The surface we are looking at belongs to a DUF4442 domain-containing protein from Bacteroidales. It is a stretch of beta strands bordered by loops, with charged side chains lying among hydrophobic ones, and a nanobody covers it with CDR2 and CDR3. All structures and effects on binding here are computed rather than measured, so they may be mistaken.

Here is the target: MNVTKLPFNDFIGLEFSDNPHYILMLNDKSEYHNHLDTVHASAMFALAEATSGHYLLEQFSELSDIIPVVRKVEVKYRKPAIGTVYSTAKLRDIEKCDVIEAINQKGRILLNVEVSLFNNEDMLVMQAVFEWFISKK

And here is the starting nanobody: QVQLQESGGGLVQSGGSLRLSCAASRNISSFNVMGWYRQAPGNQRELVASINSQGNTVYVDSVKGRFTISRDIAENTVYLQMNSLNPEDTAVYYCKGREWSFEYDDDYWGKGTQVTVSS

Predicted starting complex, target first:
Amino acid sequence: MNVTKLPFNDFIGLEFSDNPHYILMLNDKSEYHNHLDTVHASAMFALAEATSGHYLLEQFSELSDIIPVVRKVEVKYRKPAIGTVYSTAKLRDIEKCDVIEAINQKGRILLNVEVSLFNNEDMLVMQAVFEWFISKK
Amino acid sequence: QVQLQESGGGLVQSGGSLRLSCAASRNISSFNVMGWYRQAPGNQRELVASINSQGNTVYVDSVKGRFTISRDIAENTVYLQMNSLNPEDTAVYYCKGREWSFEYDDDYWGKGTQVTVSS
Repeated sequence: MNVTKLPFNDFIGLEFSDNPHYILMLNDKSEYHNHLDTVHASAMFALAEATSGHYLLEQFSELSDIIPVVRKVEVKYRKPAIGTVYSTAKLRDIEKCDVIEAINQKGRILLNVEVSLFNNEDMLVMQAVFEWFISKK
Repeated sequence: QVQLQESGGGLVQSGGSLRLSCAASRNISSFNVMGWYRQAPGNQRELVASINSQGNTVYVDSVKGRFTISRDIAENTVYLQMNSLNPEDTAVYYCKGREWSFEYDDDYWGKGTQVTVSS
């Protein structure tokens, strides 16, 4: 699945990153600006949510018939963002092999994906922890 | 406290090769990005090459095709293989590690190693 072609993500204008250290990017557009002429928090959240889902599916692409659902998200807005915003993701406090084992044995798991957003000067502008519930169909 | 220690610098003739090493005091897989920077006298420190936790690399244009960054997780070491050196590569080379999570965003620098390329 191409995360950037999902209707909402395409409407927002999410793209795969042109920098290989990052996953997705959101090019700056005047439509994203808040009243302070910086990237709106909701646009940054859209980037983070898409990144979390894409990362999860990429990490566990070998698993069939799983249904991932976001249960809760904790967000820290660190600095105002100007210009292009880039994303990264990683698993938080769990190894990939343990996730696969739990799904194979119990058919479900809760796991956290940590997303960090950076401006084009590599300054951290936002972080989020997405709690995913994954179950087999 | 994280410590980064560079080695492998020295004097080399133009066209020669050197391999820089950066030994870390802890597991380098915990760094989201590690890299090499250089600073010539009178200039600002500039990125040379970097490698992320997935092995993806970035190079400044002036070193593409000549320098290769790599890492050995078992040895907690990052390398910079420098080939086809020219006098413009003369600088102090610094190792950098960056680690971020929901709770922190930290940079770690080595003390640097001198590379001098003679004509």

Numbering runs sequentially along each chain, without an antibody scheme. Mutations are always in the binder.

## Step 1: I51M, Y104F and D105V

In CDR2, I51 grazes the target's H21. In CDR3, Y104 brushes the target's Q127 and D105 rests against its L124. Once all three mutations are made, the predicted interaction is severely undermined. No reliable pose emerges, and we cannot single out a culprit.

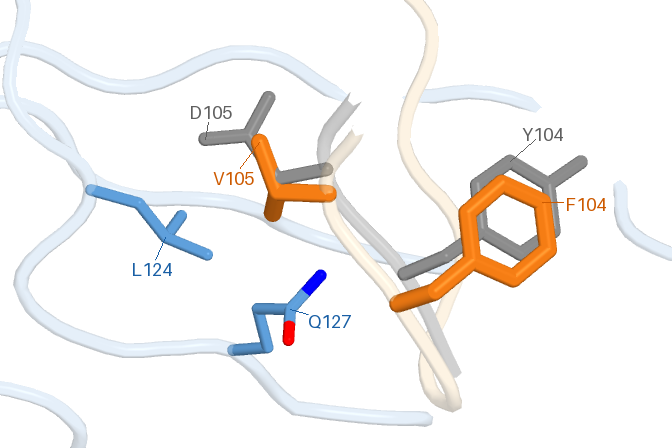
Y104F and D105V near Q127 and L124, with old side chains in gray, new ones in orange and target residues in blue. These views use one predicted model apiece and draw its polar contacts as dashes; some don't hold up in repeat predictions, and the text doesn't count them.

## Step 2: T57G, V58T and F102W

T57 skims the target's P20 and H21, while V58 packs against both. F102, in CDR3, lies against the target's E74, K76, Q127, A128 and V129, its backbone hydrogen-bonding to K76, R78 and E114. Carrying these mutations, the modelled complex appears far less stable than the starting one and has no convincing arrangement. Tryptophan may be too bulky, but either CDR2 change could also matter.

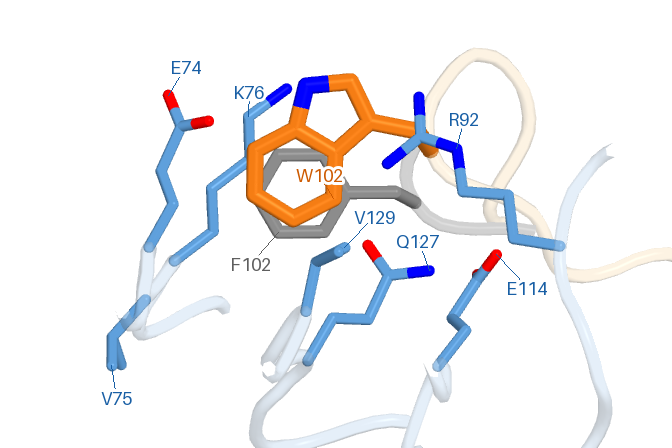
F102W among target residues including E74, K76, Q127 and V129.

## Step 3: R98Y

R98, in CDR3, leans on the target's F118 and hydrogen-bonds to the backbone of D122. The predicted verdict on tyrosine is strongly destabilizing, with the binder's placement left uncertain. A rigid ring probably cannot copy arginine's combination of flexible stem and far-reaching polar tip.

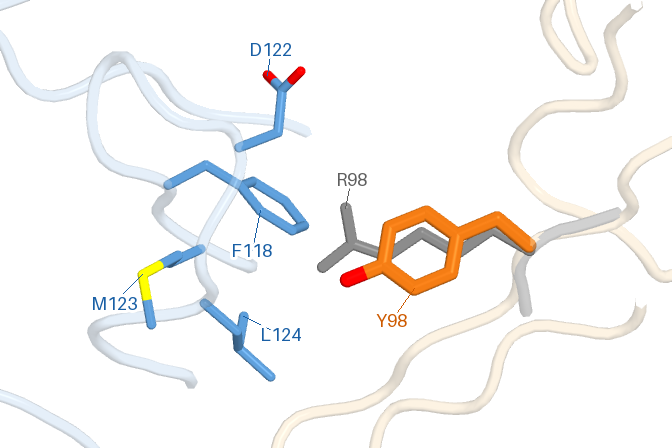
R98Y laid onto the earlier pose, near the target's F118 and D122.

## Step 4: N56I, E103Q and Y104A

N56 touches the target's P20 and hydrogen-bonds to its backbone, while its own backbone bonds to H21. E103 forms a salt bridge with the target's R92, and Y104 lightly meets Q127. Swap in all three and we expect a much weaker binder, with no dependable pose. Losing the side-chain hydrogen bond or the charge could explain it, though their effects are not separated.

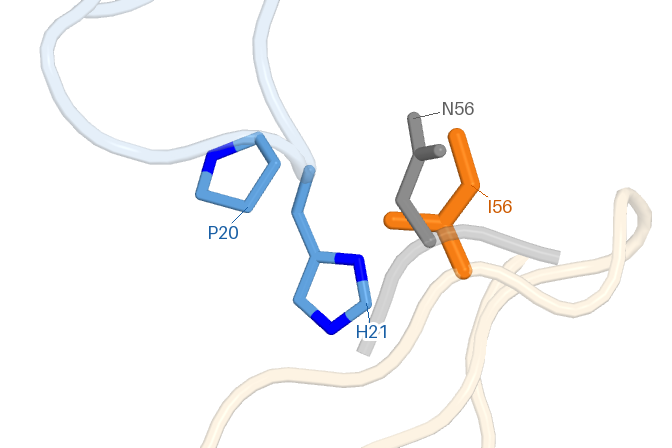
N56I beside the target's P20 and H21.

## Step 5: F102Y

This mutation adds just a hydroxyl to the ring that lies between the target's K76 and V129. Predicted binding falls far behind the starting design, and the nanobody finds no clear seat. Perhaps the site has no room or partner for a polar tip.

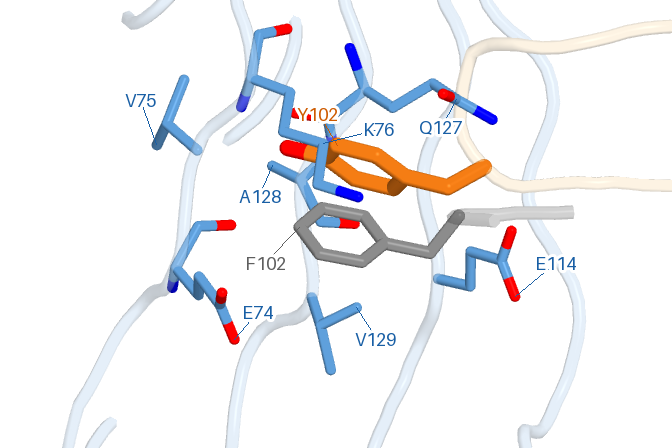
F102Y overlaid on the earlier pose, with the target's E74, K76, Q127 and V129.

## Step 6: N52D

N52, in CDR2, sits against the target's H21. Once it becomes aspartate, the predicted interaction is strengthened. D52 keeps the packing and gains a hydrogen bond to H21, although the N56 backbone loses its bond to that histidine. A carboxylate is a good acceptor for histidine, which plausibly outweighs the loss. We carry N52D forward.

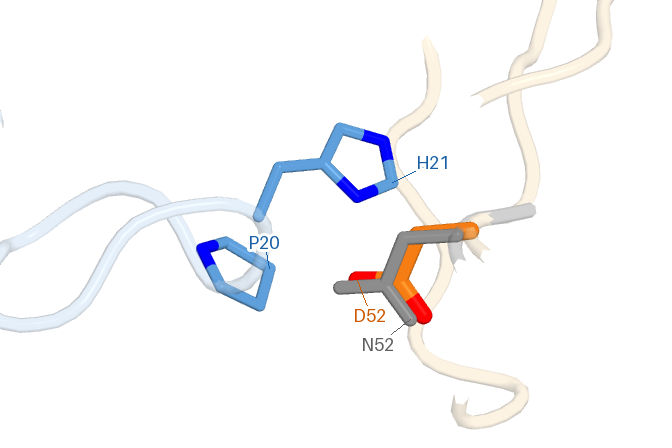
N52D next to the target's P20 and H21.

## Step 7: S101N

S101, in CDR3, hydrogen-bonds through its backbone to the target's Q127. With asparagine, the modelled complex appears as stable as the best design so far. The bond persists, presumably because it does not involve the side chain. We keep serine.

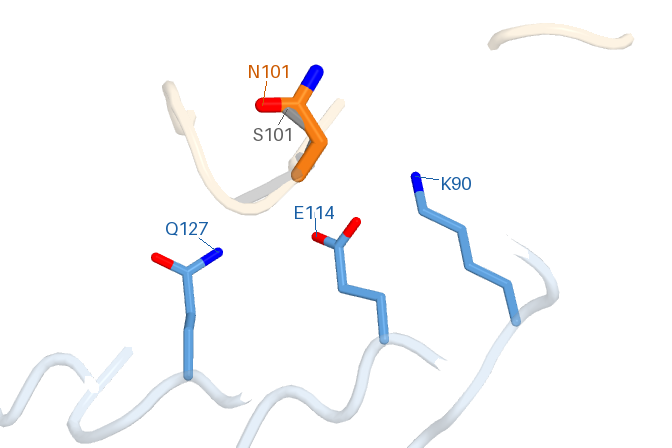
S101N with the target's K90, E114 and Q127.

## Step 8: F102I

Here isoleucine replaces the ring that spans the target's E74, K76 and Q127 through V129. The mutation is computed to be heavily destabilizing, leaving no trustworthy pose. Isoleucine is hydrophobic too, but its short, branched shape probably cannot cover the same surface.

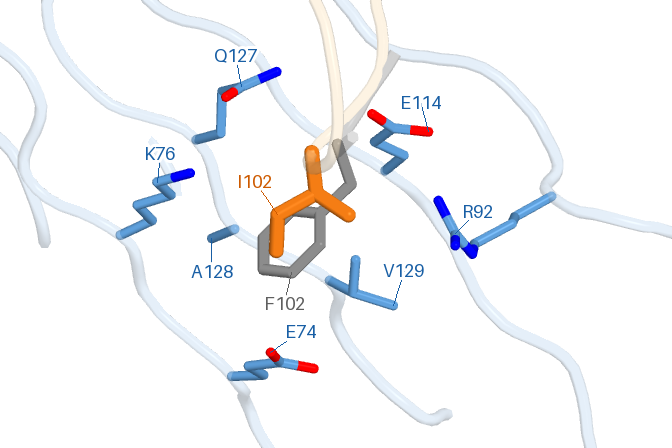
F102I amid target residues including E74, K76, A128 and V129.

## Step 9: D106L

D106, in CDR3, has no lasting contact with the target. Swap in leucine and we get a stronger predicted binder. L106 makes no lasting contact either, so the interface does not explain the gain; an effect on the loop's shape or charge is only a guess. D106L joins N52D.

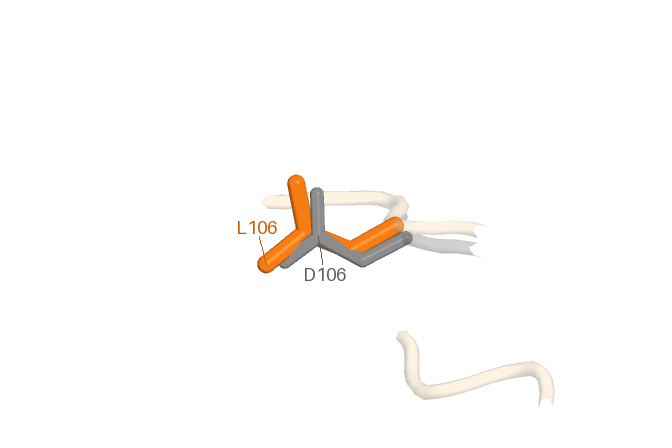
D106L, with no target residue close enough to draw.

## Step 10: S101N with L106 present

We return to S101 and its backbone bond to the target's Q127. Predicted binding with asparagine resembles that of the best design so far. The bond is again intact, suggesting that either small polar side chain will serve. Serine stays.

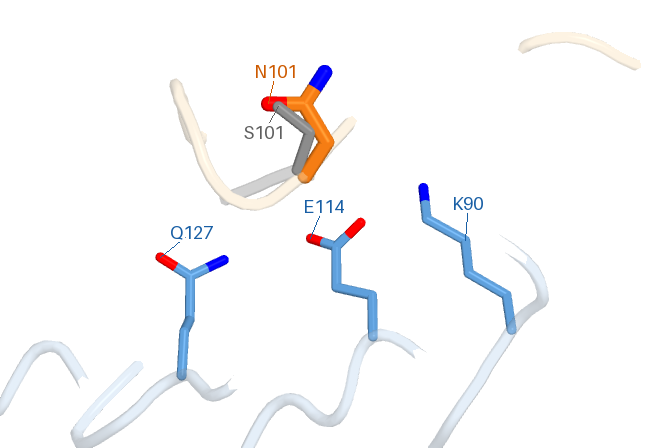
S101N near the target's K90, E114 and Q127.

## Step 11: F102E

Glutamate brings a charge to the position where phenylalanine contacts the target's E74, K76 and V129. Once it is in, the computed interaction is badly weakened and the pose is unresolved. Despite the nearby lysine, glutamate probably loses too much packing, and the target's E74 and E114 may repel it.

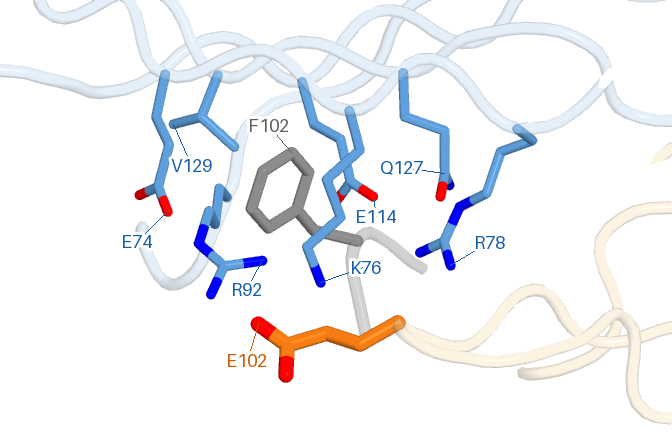
F102E placed on the earlier pose, among the target's E74, K76, R78, R92 and E114.

## Step 12: D105L

D105 lies against the target's L124. Carrying leucine here, the predicted complex appears much less stable than the best design so far. L105 still touches L124, but the binder's R98 loses its packing on F118. Aspartate may help hold that arginine in place, so a hydrophobic neighbour on the target need not call for a hydrophobic partner.

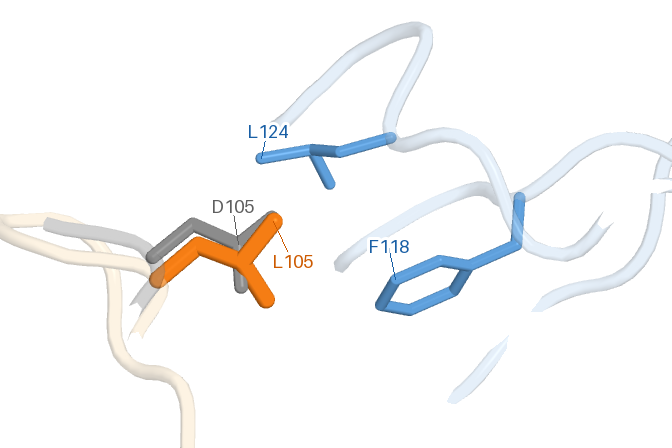
D105L with the target's F118 and L124.

## Step 13: F102L

Leucine now replaces the phenylalanine nestled against the target's K76, Q127 and V129. The predicted verdict is sharply destabilizing, with no well-defined complex. Taken with isoleucine and tyrosine, this suggests that the site wants a flat, nonpolar ring of just this size.

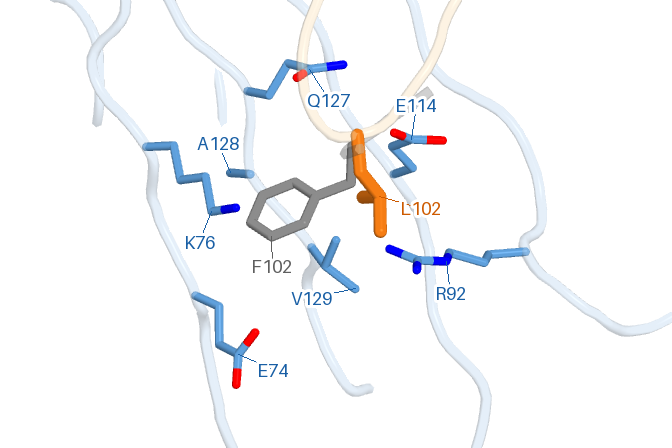
F102L surrounded by target residues including K76, Q127 and V129.

## Step 14: V58W

V58 covers the target's P20 and H21. Swap in tryptophan and the expected result is a far weaker binder that cannot be placed with confidence. The large ring may crowd this target loop, where compact valine fits.

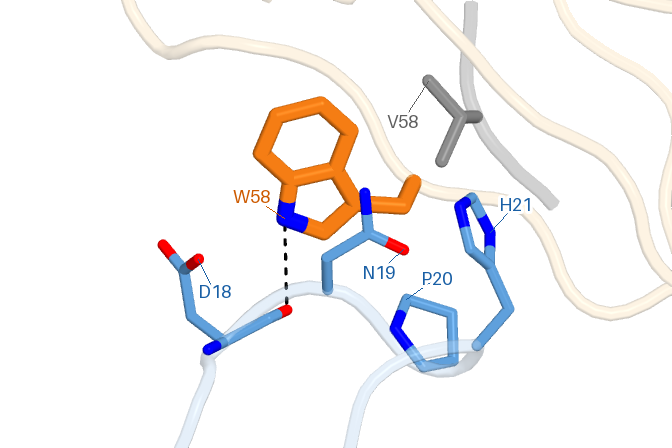
V58W facing the target's D18, N19, P20 and H21.

## Step 15: R98L

R98 links the target's F118 with the backbone of D122. Modelled binding by the leucine variant trails the best design so far by a wide margin, and no credible pose remains. Leucine cannot donate a side-chain hydrogen bond and, like tyrosine, lacks arginine's reach and charge, which may explain both results.

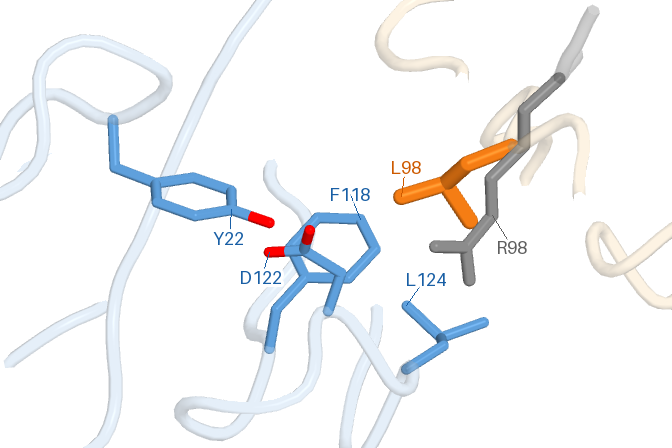
R98L near the target's Y22, F118, D122 and L124.

## Step 16: T57S

T57 only skims the target's P20 and H21. Once it becomes serine, the predicted interaction is preserved. The contact stays just as faint, so the lost methyl group probably contributes little. We retain threonine.

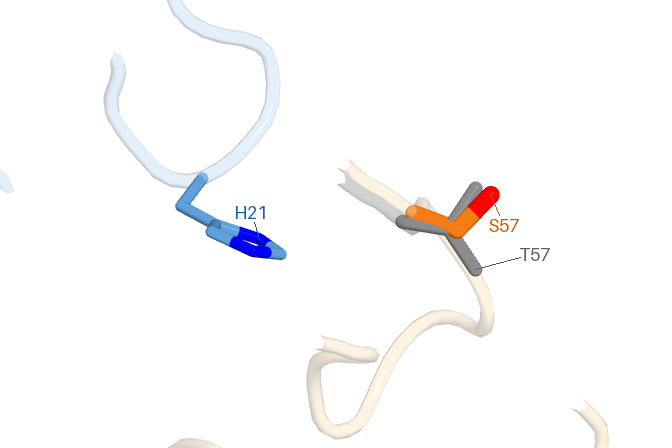
T57S beside the target's H21.

## Step 17: D105Y

Tyrosine replaces the aspartate beside the target's L124. The modelled complex appears far less stable than the best design so far, and its geometry is uncertain. Like valine and leucine before it, tyrosine removes the negative charge, consistent with aspartate supporting the binder's own loop.

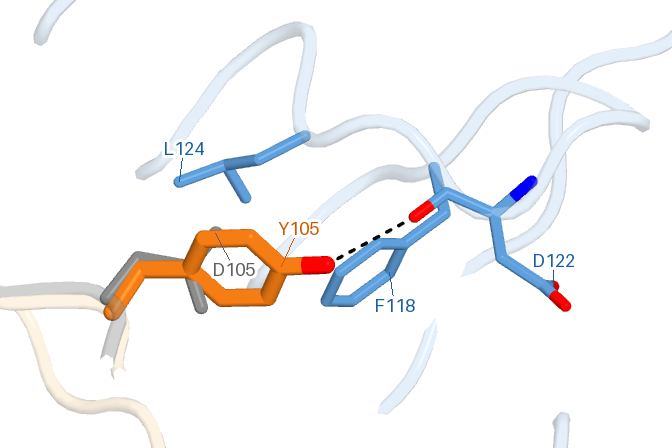
D105Y near the target's F118, D122 and L124.

## Step 18: S101N, E103D and D107T

In CDR3, the S101 backbone bonds to the target's Q127, E103 pairs with its R92, and D107 has no steady partner on it. Together, these mutations are predicted to stabilize binding. N101 keeps the backbone bond, T107 stays clear of the target, and D103 forms salt bridges with K76 as well as R92. The shorter acid may sit better between those positive charges. S101N alone was neutral, but we cannot divide the credit between E103D and D107T. All three are kept.

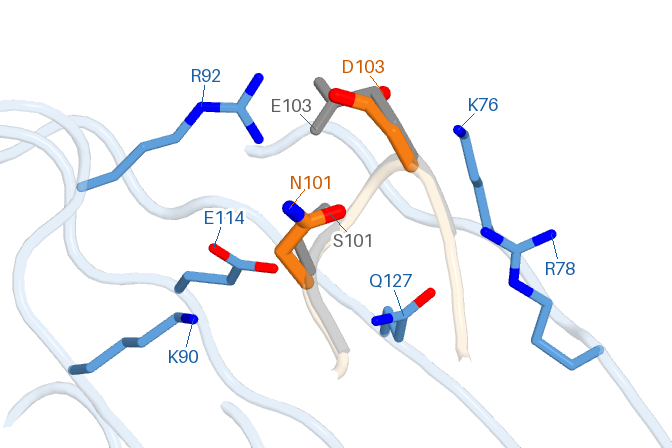
S101N and E103D with target residues including K76, R92 and Q127.

## What this target wants

The best design overall carries N52D, S101N, E103D, D106L and D107T. It is predicted to bind far better than the start, with moderate confidence in the modelled interface.

Its sequence is: QVQLQESGGGLVQSGGSLRLSCAASRNISSFNVMGWYRQAPGNQRELVASIDSQGNTVYVDSVKGRFTISRDIAENTVYLQMNSLNPEDTAVYYCKGREWNFDYDLTYWGKGTQVTVSS

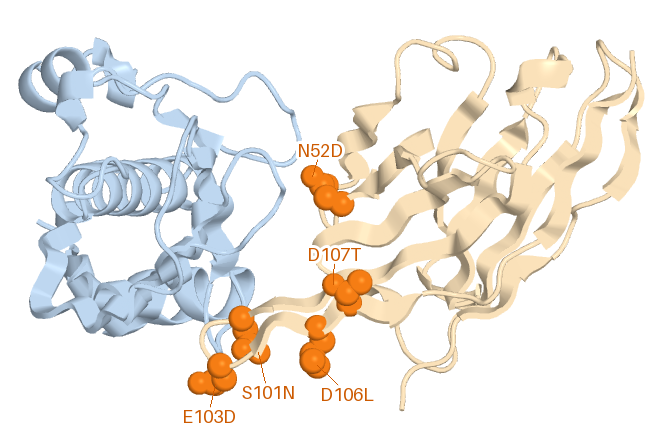
The final complex, with the target in pale blue, the binder in pale orange and the mutated side chains as orange spheres.

On the target's strands, the predictions favor phenylalanine at binder position 102, with its backbone bonded to K76, R78 and E114. Beside it, they favor a design with aspartate at 103, facing the target's K76 and R92. The binder's R98 supplies a long, charged side chain for F118 and D122, perhaps supported by its own D105. W100, never mutated, also packs against the target's T88 and F118.

At the target's P20 and H21, the predictions favor an acceptor at binder position 52 and a compact valine at 58. The binder's S50 and N56 contribute hydrogen bonds there in the final model. Positions 57 and 101 tolerate the small polar swaps tried, and leucine at 106 helps for reasons the contacts do not reveal.

They argue against replacing F102, even with close relatives, against putting bulk at 58, and against trading R98 or D105 for hydrophobic or aromatic side chains.